Tuning a minibinder against a UPF0033 domain

The target was a UPF0033 domain-containing protein from an unclassified Acidobacteriota bacterium, possibly a single domain of it.

Target sequence: MDVPVRADEVLDAVGLYCPVPIIRTAERIKKMAPGRILEVVSDDRVILVDMPAWCRSAGHGYLGHAQNGREYRLFVQKNRQGEVTA

Starting minibinder, 93 residues: SRRRRQAEAVVYLLINGGYPEFYRKFRNGEASKESVKDFIESLKSELKDSSISDEYREALRLAIEFLEEMVKEFDDEQIQIAFDFLFAKYANQ

Computed backbone of the complex, before any changes:
Amino acid sequence: MDVPVRADEVLDAVGLYCPVPIIRTAERIKKMAPGRILEVVSDDRVILVDMPAWCRSAGHGYLGHAQNGREYRLFVQKNRQGEVTA
Amino acid sequence: SRRRRQAEAVVYLLINGGYPEFYRKFRNGEASKESVKDFIESLKSELKDSSISDEYREALRLAIEFLEEMVKEFDDEQIQIAFDFLFAKYANQ
């Protein structure tokens, strides 16, 4: 079953690897309003470690992921988690 | 994978390889194409030393490959994002 999270924007990171998916996520999230959700699509399993770690460091919320075959759909929320920790 | 080893080599050299001024600069938001190019030149100079171990030589090569691609592909802001991430992931392990 899919993760029941609606994303406001989608970033296609298939075929990209460290550190490119994180850079693209950071750039996109910077332009989003607080509380909005970005879906990042990747086929590199390492992103499942990298994205939560980056979200913690950058102060964004990591809402989880869903796997669809060999692709991962990761859901990141701008500033929600970071504002709590600040 | 080779990309992971490259990223690890960059952080290793900044922390343990005698580059405290570059480490400080990149840690403090002062990363740029220019400063990364300067770091690359320092690594290449060290690579010419025939007395370094094979392991350290490989770390230099891996780091140079990663950093050259970074300078080629990214602007200054993107470079700083990359370093912030690399430190978050690898400096605390």
């Amino acid at each position: 079953m899919d993760v029941p999270v609606r994303a406001d924007e989608v970033l296609d990171a298939v075929g990209l690897y460290c550190p490119v998916p994180i850079i693209r996520t950071a750039e996109r999230i910077k332009k989003m309003a607080p509380g909005r959700i970005l879906e990042v699509v990747s086929d590199d399993r390492v992103i499942l470690v990298d994205m939560p770690a980056w979200c913690r460091s950058a102060g964004h919320g990591y809402l989880g992921h869903a796997q669809n075959g060999r692709e991962y759909r990761l859901f990141v929320q701008k500033n929600r988690q970071g504002e709590v920790t600040a | 994978s080779r990309r992971r080893r490259q990223a690890e080599a960059v952080v290793y050299l900044l922390i343990n390889g005698g580059y405290p001024e570059f480490y400080r600069k990149f840690r403090n938001g002062e990363a740029s194409k220019e400063s990364v190019k300067d770091f690359i030149e320092s690594l290449k100079s060290e690579l010419k030393d025939s007395s370094i171990s094979d392991e350290y030589r490989e770390a230099l090569r891996l780091a140079i490959e990663f950093l050259e691609e970074m300078v080629k592909e990214f602007d200054d802001e993107q470079i700083q994002i990359a370093f912030d991430f690399l430190f978050a992931k690898y400096a605390n392990q």

The site comprised the target's Y17, C18 and P19 loop residues and two helical stretches, one spanning V20 to K30 and the other V46 to S57. All structures and outcomes here were computed rather than measured, so real binding may differ. Each variant was built on the best design so far, the reference, and mutations always refer to the binder.

1. A82F + K89E changed two residues in binder helix 5, where A82 rested on target P19 and K89 formed a salt bridge with target D50. Predicted binding fell sharply, and the variant could not be placed reliably. A bulky ring may have crowded P19, or glutamate may have repelled D50.

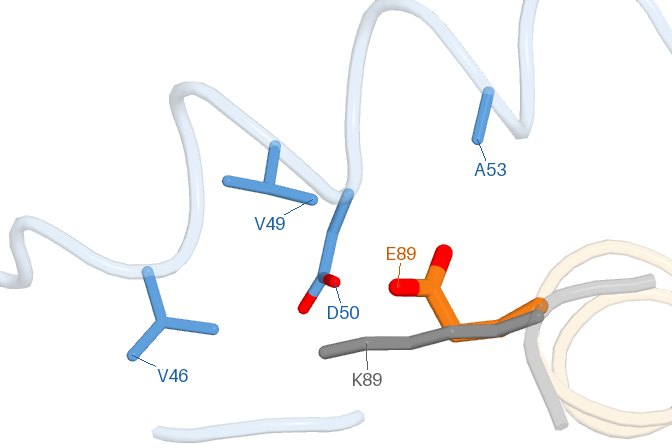
K89E near target V46, V49, D50 and A53, with the old side chain gray, the new one orange and target residues blue. Only one of the repeated predictions is pictured each time, with dashes for its possible hydrogen bonds; the text counts only contacts that most of the models share.

2. F22V + F74H replaced a helix 2 residue with no lasting target contact and a loop residue lying against target V20 and I23. The predicted direction for binding was upward, making this the reference. H74 touched only I23, V22 stayed off the target, and binder F85 lost its contact with target P19. These contacts did not explain the gain.

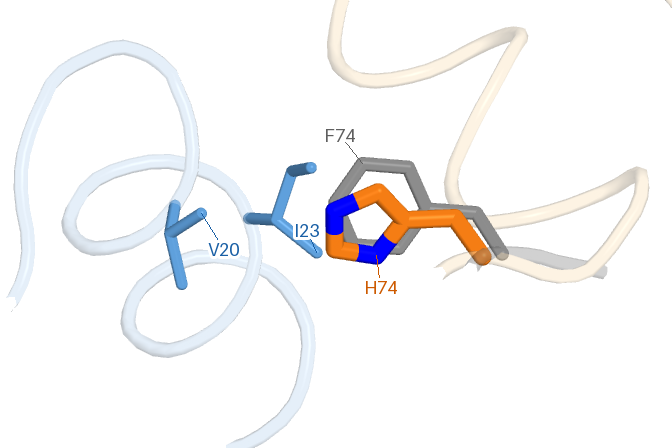
F74H beside target V20 and I23.

3. R4S + L60A shortened side chains in helices 1 and 4, neither in regular contact with the target. The modelled interaction was far stronger than the reference's, and both mutations were kept. S4 grazed target V46, while A60 made no lasting contact. Binder F66 gained target C18, and binder R3 lost target Y17. Smaller side chains may have let the binder settle differently, though neither mutation could be credited alone.

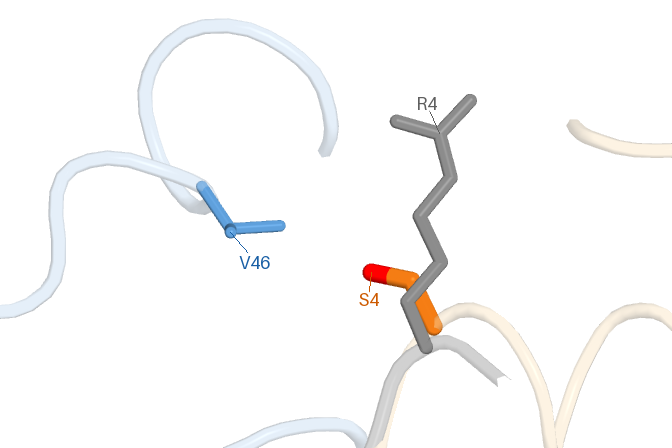
R4S beside target V46.

4. F66L + D84N altered F66, which lay on target C18 and P19 from helix 4, and D84, which brushed target S57 from helix 5. The pair made the binder less sticky in the prediction and was dropped. L66 only skimmed C18 and P19, and N84 lost S57, although binder R3 regained target Y17. Leucine may have covered the loop less well than a flat ring.

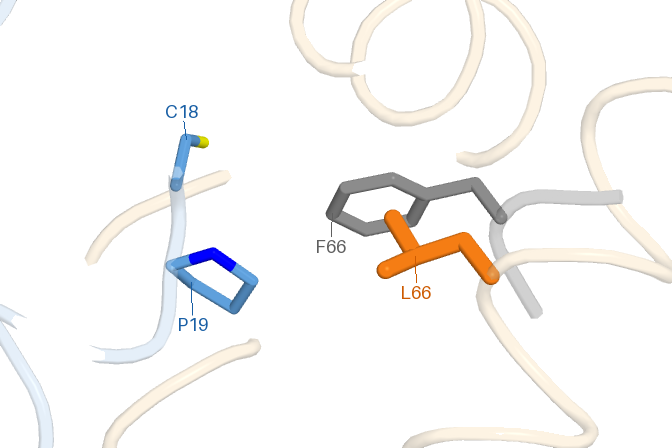
F66L beside target C18 and P19.

5. A82R swapped out the alanine that now sat against target P19 and I23. Expected binding dropped steeply, with no dependable arrangement of the complex. This snug, nonpolar spot probably lacked room for a long, charged side chain.

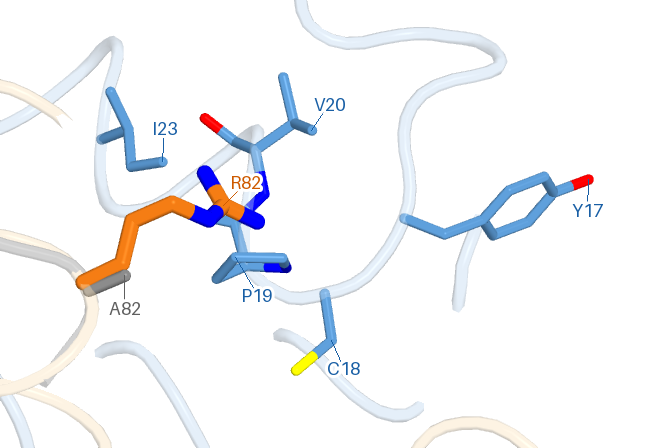
A82R overlaid on the reference pose, near target Y17, C18, P19, V20 and I23.

6. Q78N + I81E changed two helix 5 residues that touched target I23. Q78 also hydrogen-bonded to target E27, and I81 reached target A26. The forecast for binding pointed far downward, and no trustworthy pose emerged. Asparagine may have been too short for E27, or glutamate poorly suited to the nonpolar patch.

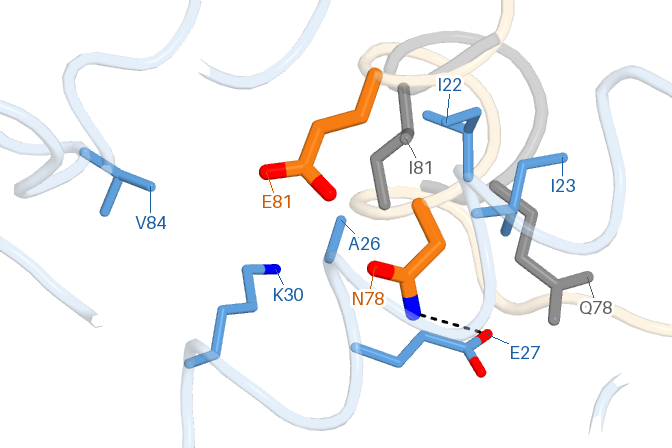
Q78N + I81E near target I22, I23, A26, E27, K30 and V84.

7. F85R replaced the helix 5 ring nestled against target I22, D50 and W54. The predicted interaction was much weaker than the reference's, and its geometry was uncertain. Any attraction to D50 apparently could not make up for losing an aromatic ring between hydrophobic residues.

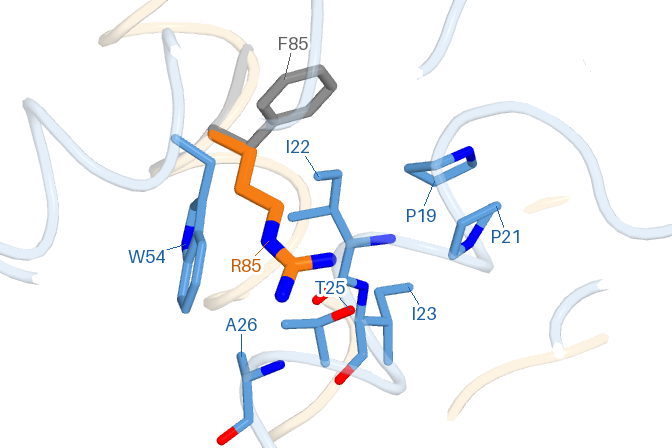
F85R overlaid on the reference pose, near target P19, P21, I22, I23, T25, A26 and W54.

8. K89R exchanged the lysine paired with target D50 for another positive residue. This made the modelled binder stickier, and it became the reference. R89 kept the salt bridge and added contact with target V49, while binder F85 regained target P19. Arginine's longer reach and flat tip probably let it serve both the acid and the neighboring valine.

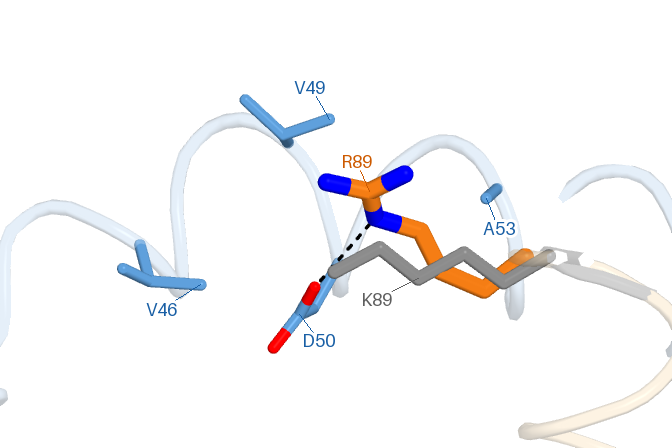
K89R near target V46, V49, D50 and A53.

9. R3L + Q78M removed two polar side chains. R3, in helix 1, touched target C18 and hydrogen-bonded to its backbone, while Q78 met target I23 and E27. Computed binding went down heavily, leaving no credible pose. Neither new side chain could donate a hydrogen bond, so either loss might have mattered.

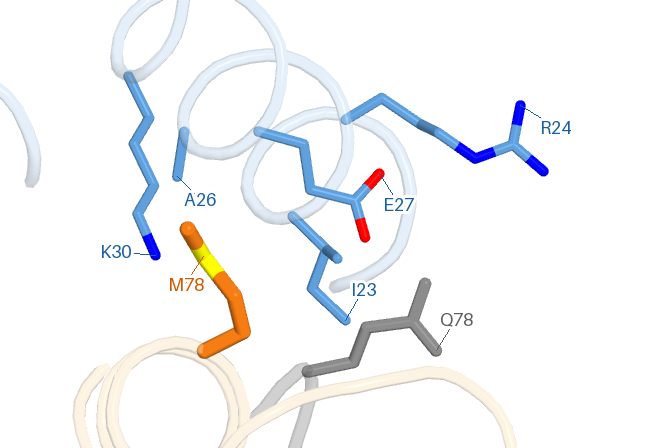
Q78M near target I23, R24, A26, E27 and K30.

10. Y56E + R89K changed a helix 4 tyrosine with no regular target contact and the arginine on target V49 and D50. The predicted trend in binding was downward. E56 stayed off the target, and K89 held D50 but not V49, while binder F85 again lost target P19. This mirrored variant 8, suggesting that lysine accounted for at least part of the decline.

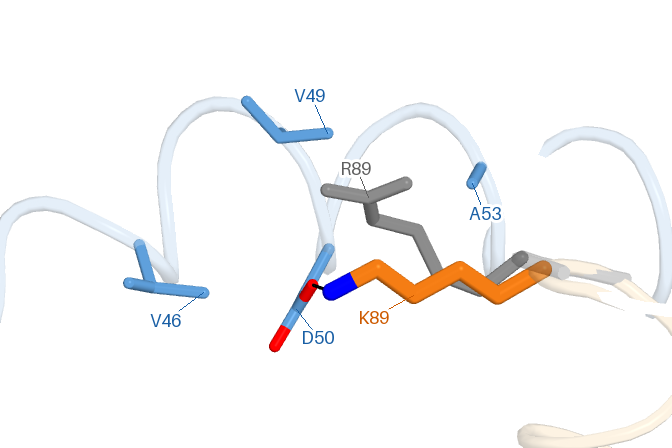
R89K near target V46, V49, D50 and A53.

11. Q78F + A88V enlarged Q78, the partner of target I23 and E27, and A88, which lightly touched target A53 and S57 from helix 5. The expected interaction was far weaker than the reference's, with no reliable placement. Phenylalanine could not hydrogen-bond to E27, and branched valine may have crowded the target helix, but the two effects were inseparable.

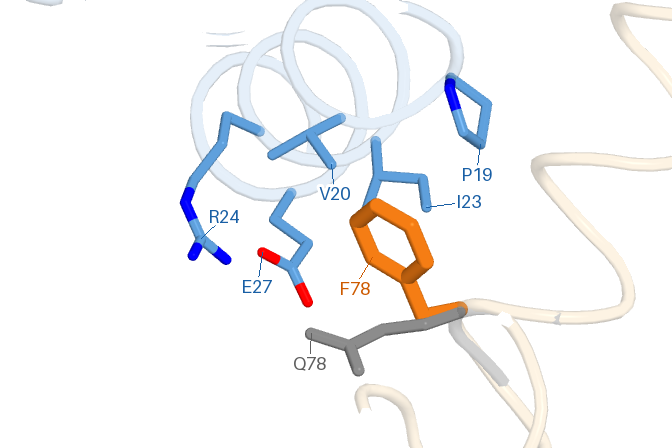
Q78F overlaid on the reference pose, near target P19, V20, I23, R24 and E27.

12. S4F + F66L altered the serine grazing target V46 and the ring on target C18 and P19. The binder came out far less sticky in the model. F4 made no lasting contact, and L66 again only skimmed the loop. The drop exceeded that of variant 4, hinting that bulk at position 4 carried its own cost.

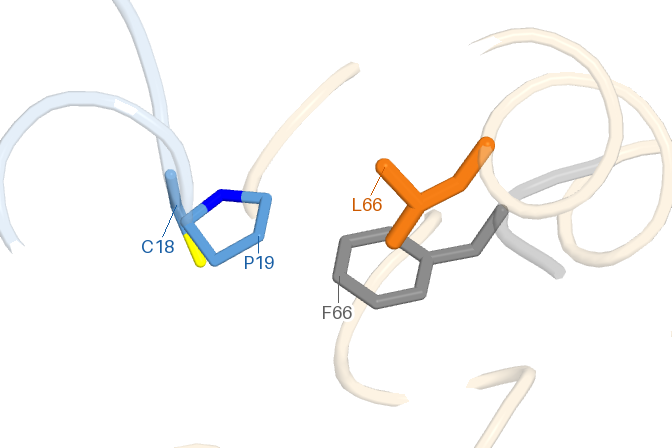
F66L next to target C18 and P19.

13. F85Y added a hydroxyl to the ring that now contacted target C18, P19, I22, D50 and W54. Predicted binding went down. Y85 gained a hydrogen bond to D50 and kept the other contacts except W54. Accommodating the hydroxyl probably drew the ring away from the tryptophan, a poor trade.

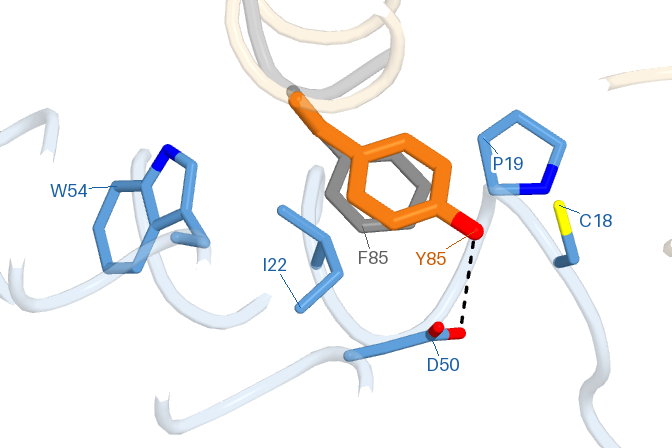
F85Y among target C18, P19, I22, D50 and W54.

14. R3Y + R89Y replaced the arginine bonded to the backbone of target C18 and the one engaging target V49 and D50. The outlook for binding was sharply downward, and the model found no convincing pose. Tyrosine could not form the D50 salt bridge and may also have missed the C18 backbone.

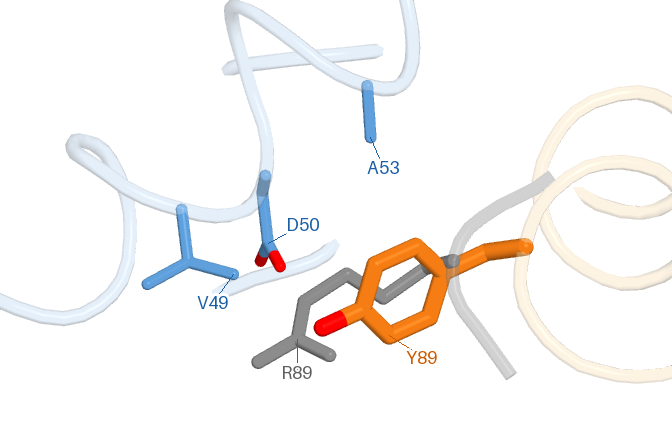
R89Y near target V49, D50 and A53.

15. V22Y + E77D changed V22, which had no regular target contact, and E77, which formed a salt bridge from helix 5 to target K30. The modelled interaction roughly matched that of the reference, which was retained. Neither new residue held a target contact. Aspartate was probably too short for K30, and the bridge seemed to matter little.

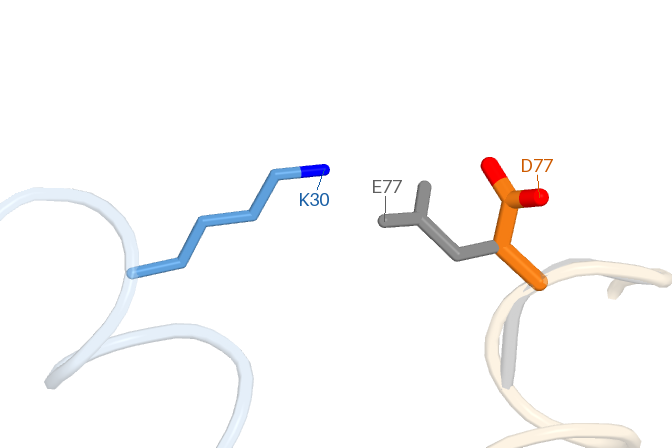
E77D near target K30.

16. Q78R replaced the glutamine that lay on target I23 and hydrogen-bonded to target E27. It left the binder about as sticky in the prediction and was not adopted. R78 kept both contacts, now forming a salt bridge with E27. Either long hydrogen-bond donor apparently suited this spot.

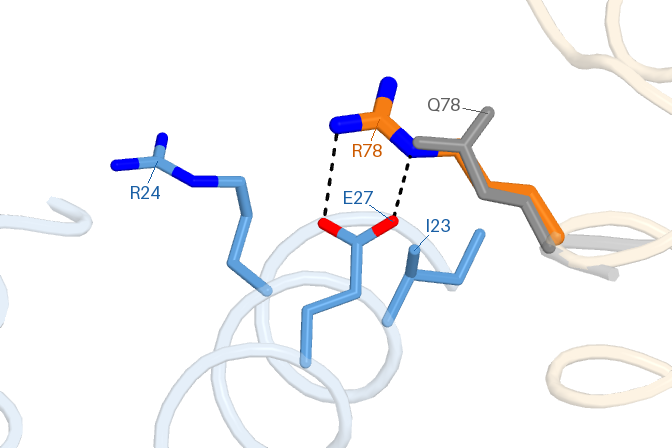
Q78R near target I23, R24 and E27.

17. E77L removed the acid paired with target K30. Expected binding stayed about level, so the reference stood. L77 made no lasting target contact. This isolated the position and suggested that the salt bridge was dispensable, perhaps because water competed for both charges.

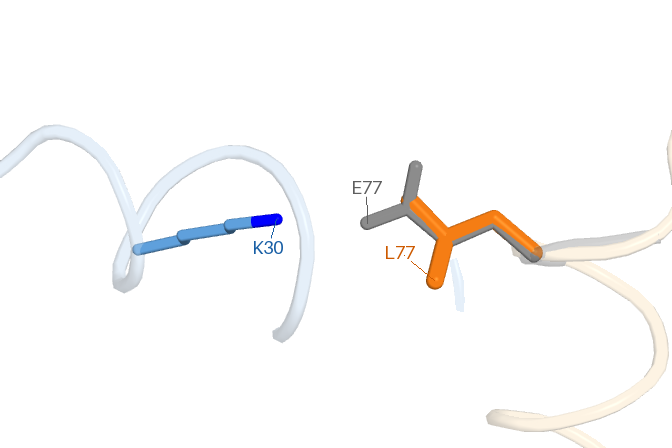
E77L near target K30.

18. R57K swapped a helix 4 arginine that had no regular target contact. Predicted binding moved in no clear direction, and the mutation was not kept. K57 also stayed off the target, so little effect from a swap preserving the charge made sense.

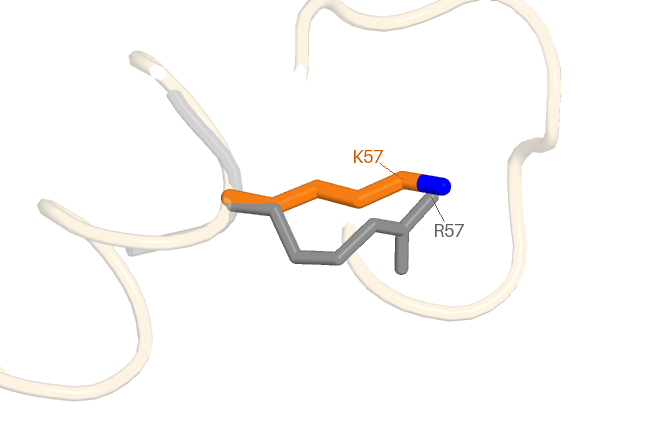
R57K, with no target residue close enough to be drawn.

19. D84E + R89K changed the aspartate brushing target S57 and the arginine on target V49 and D50. The computed interaction was weaker than the reference's. E84 only grazed target W54, S57 and A58, and K89 kept the D50 bridge without V49. As in variant 10, giving up arginine was the likely cost.

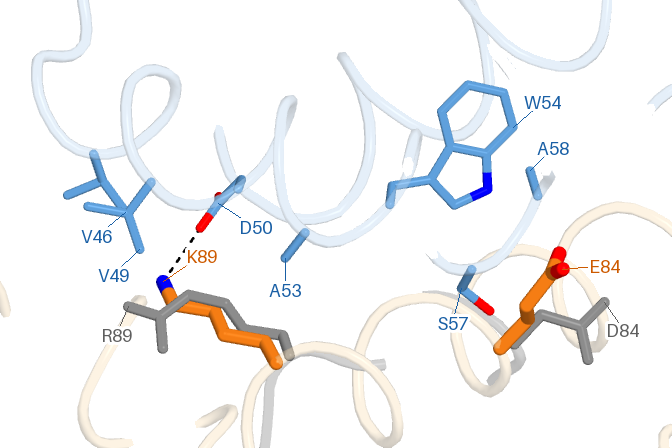
D84E + R89K near target V46, V49, D50, A53, W54, S57 and A58.

The best design overall was variant 8, carrying R4S + F22V + L60A + F74H + K89R. It had a confidently modelled interface and was predicted to bind far better than the starting design.

Final sequence: SRRSRQAEAVVYLLINGGYPEVYRKFRNGEASKESVKDFIESLKSELKDSSISDEYREAARLAIEFLEEMVKEHDDEQIQIAFDFLFARYANQ

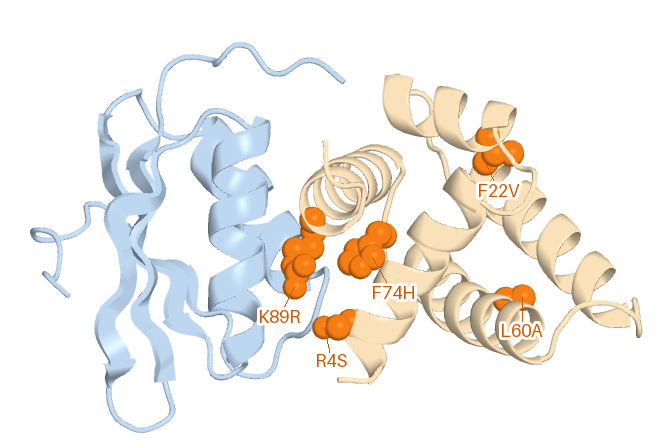
The final complex, with the target pale blue, the binder pale orange and side chains that differ from the start as orange spheres.

Against this target, the predictions favored a nonpolar center on binder helix 5: phenylalanine at 85 against target C18, P19, I22 and W54, a small alanine at 82 against target P19 and I23, and isoleucine at 81 against target I23 and A26. Around it, they favored arginine at 89 for target D50 and V49, and glutamine or arginine at 78 for target E27. Binder F66 and R3 held the target's C18 loop and looked worth keeping, although the evidence for them, as for I81, came only from paired mutations.

The gains also included small residues at binder positions 4 and 60, and V22 with H74 beside target I23, each introduced as a pair. Positions 57 and 77 tolerated the changes tried. The predictions argued against bulk or charge at 82, arginine or even an added hydroxyl at 85, and giving up arginine at 89. Less certainly, they disfavored leucine at 66, an acid at 81, and short or nonpolar side chains at 78.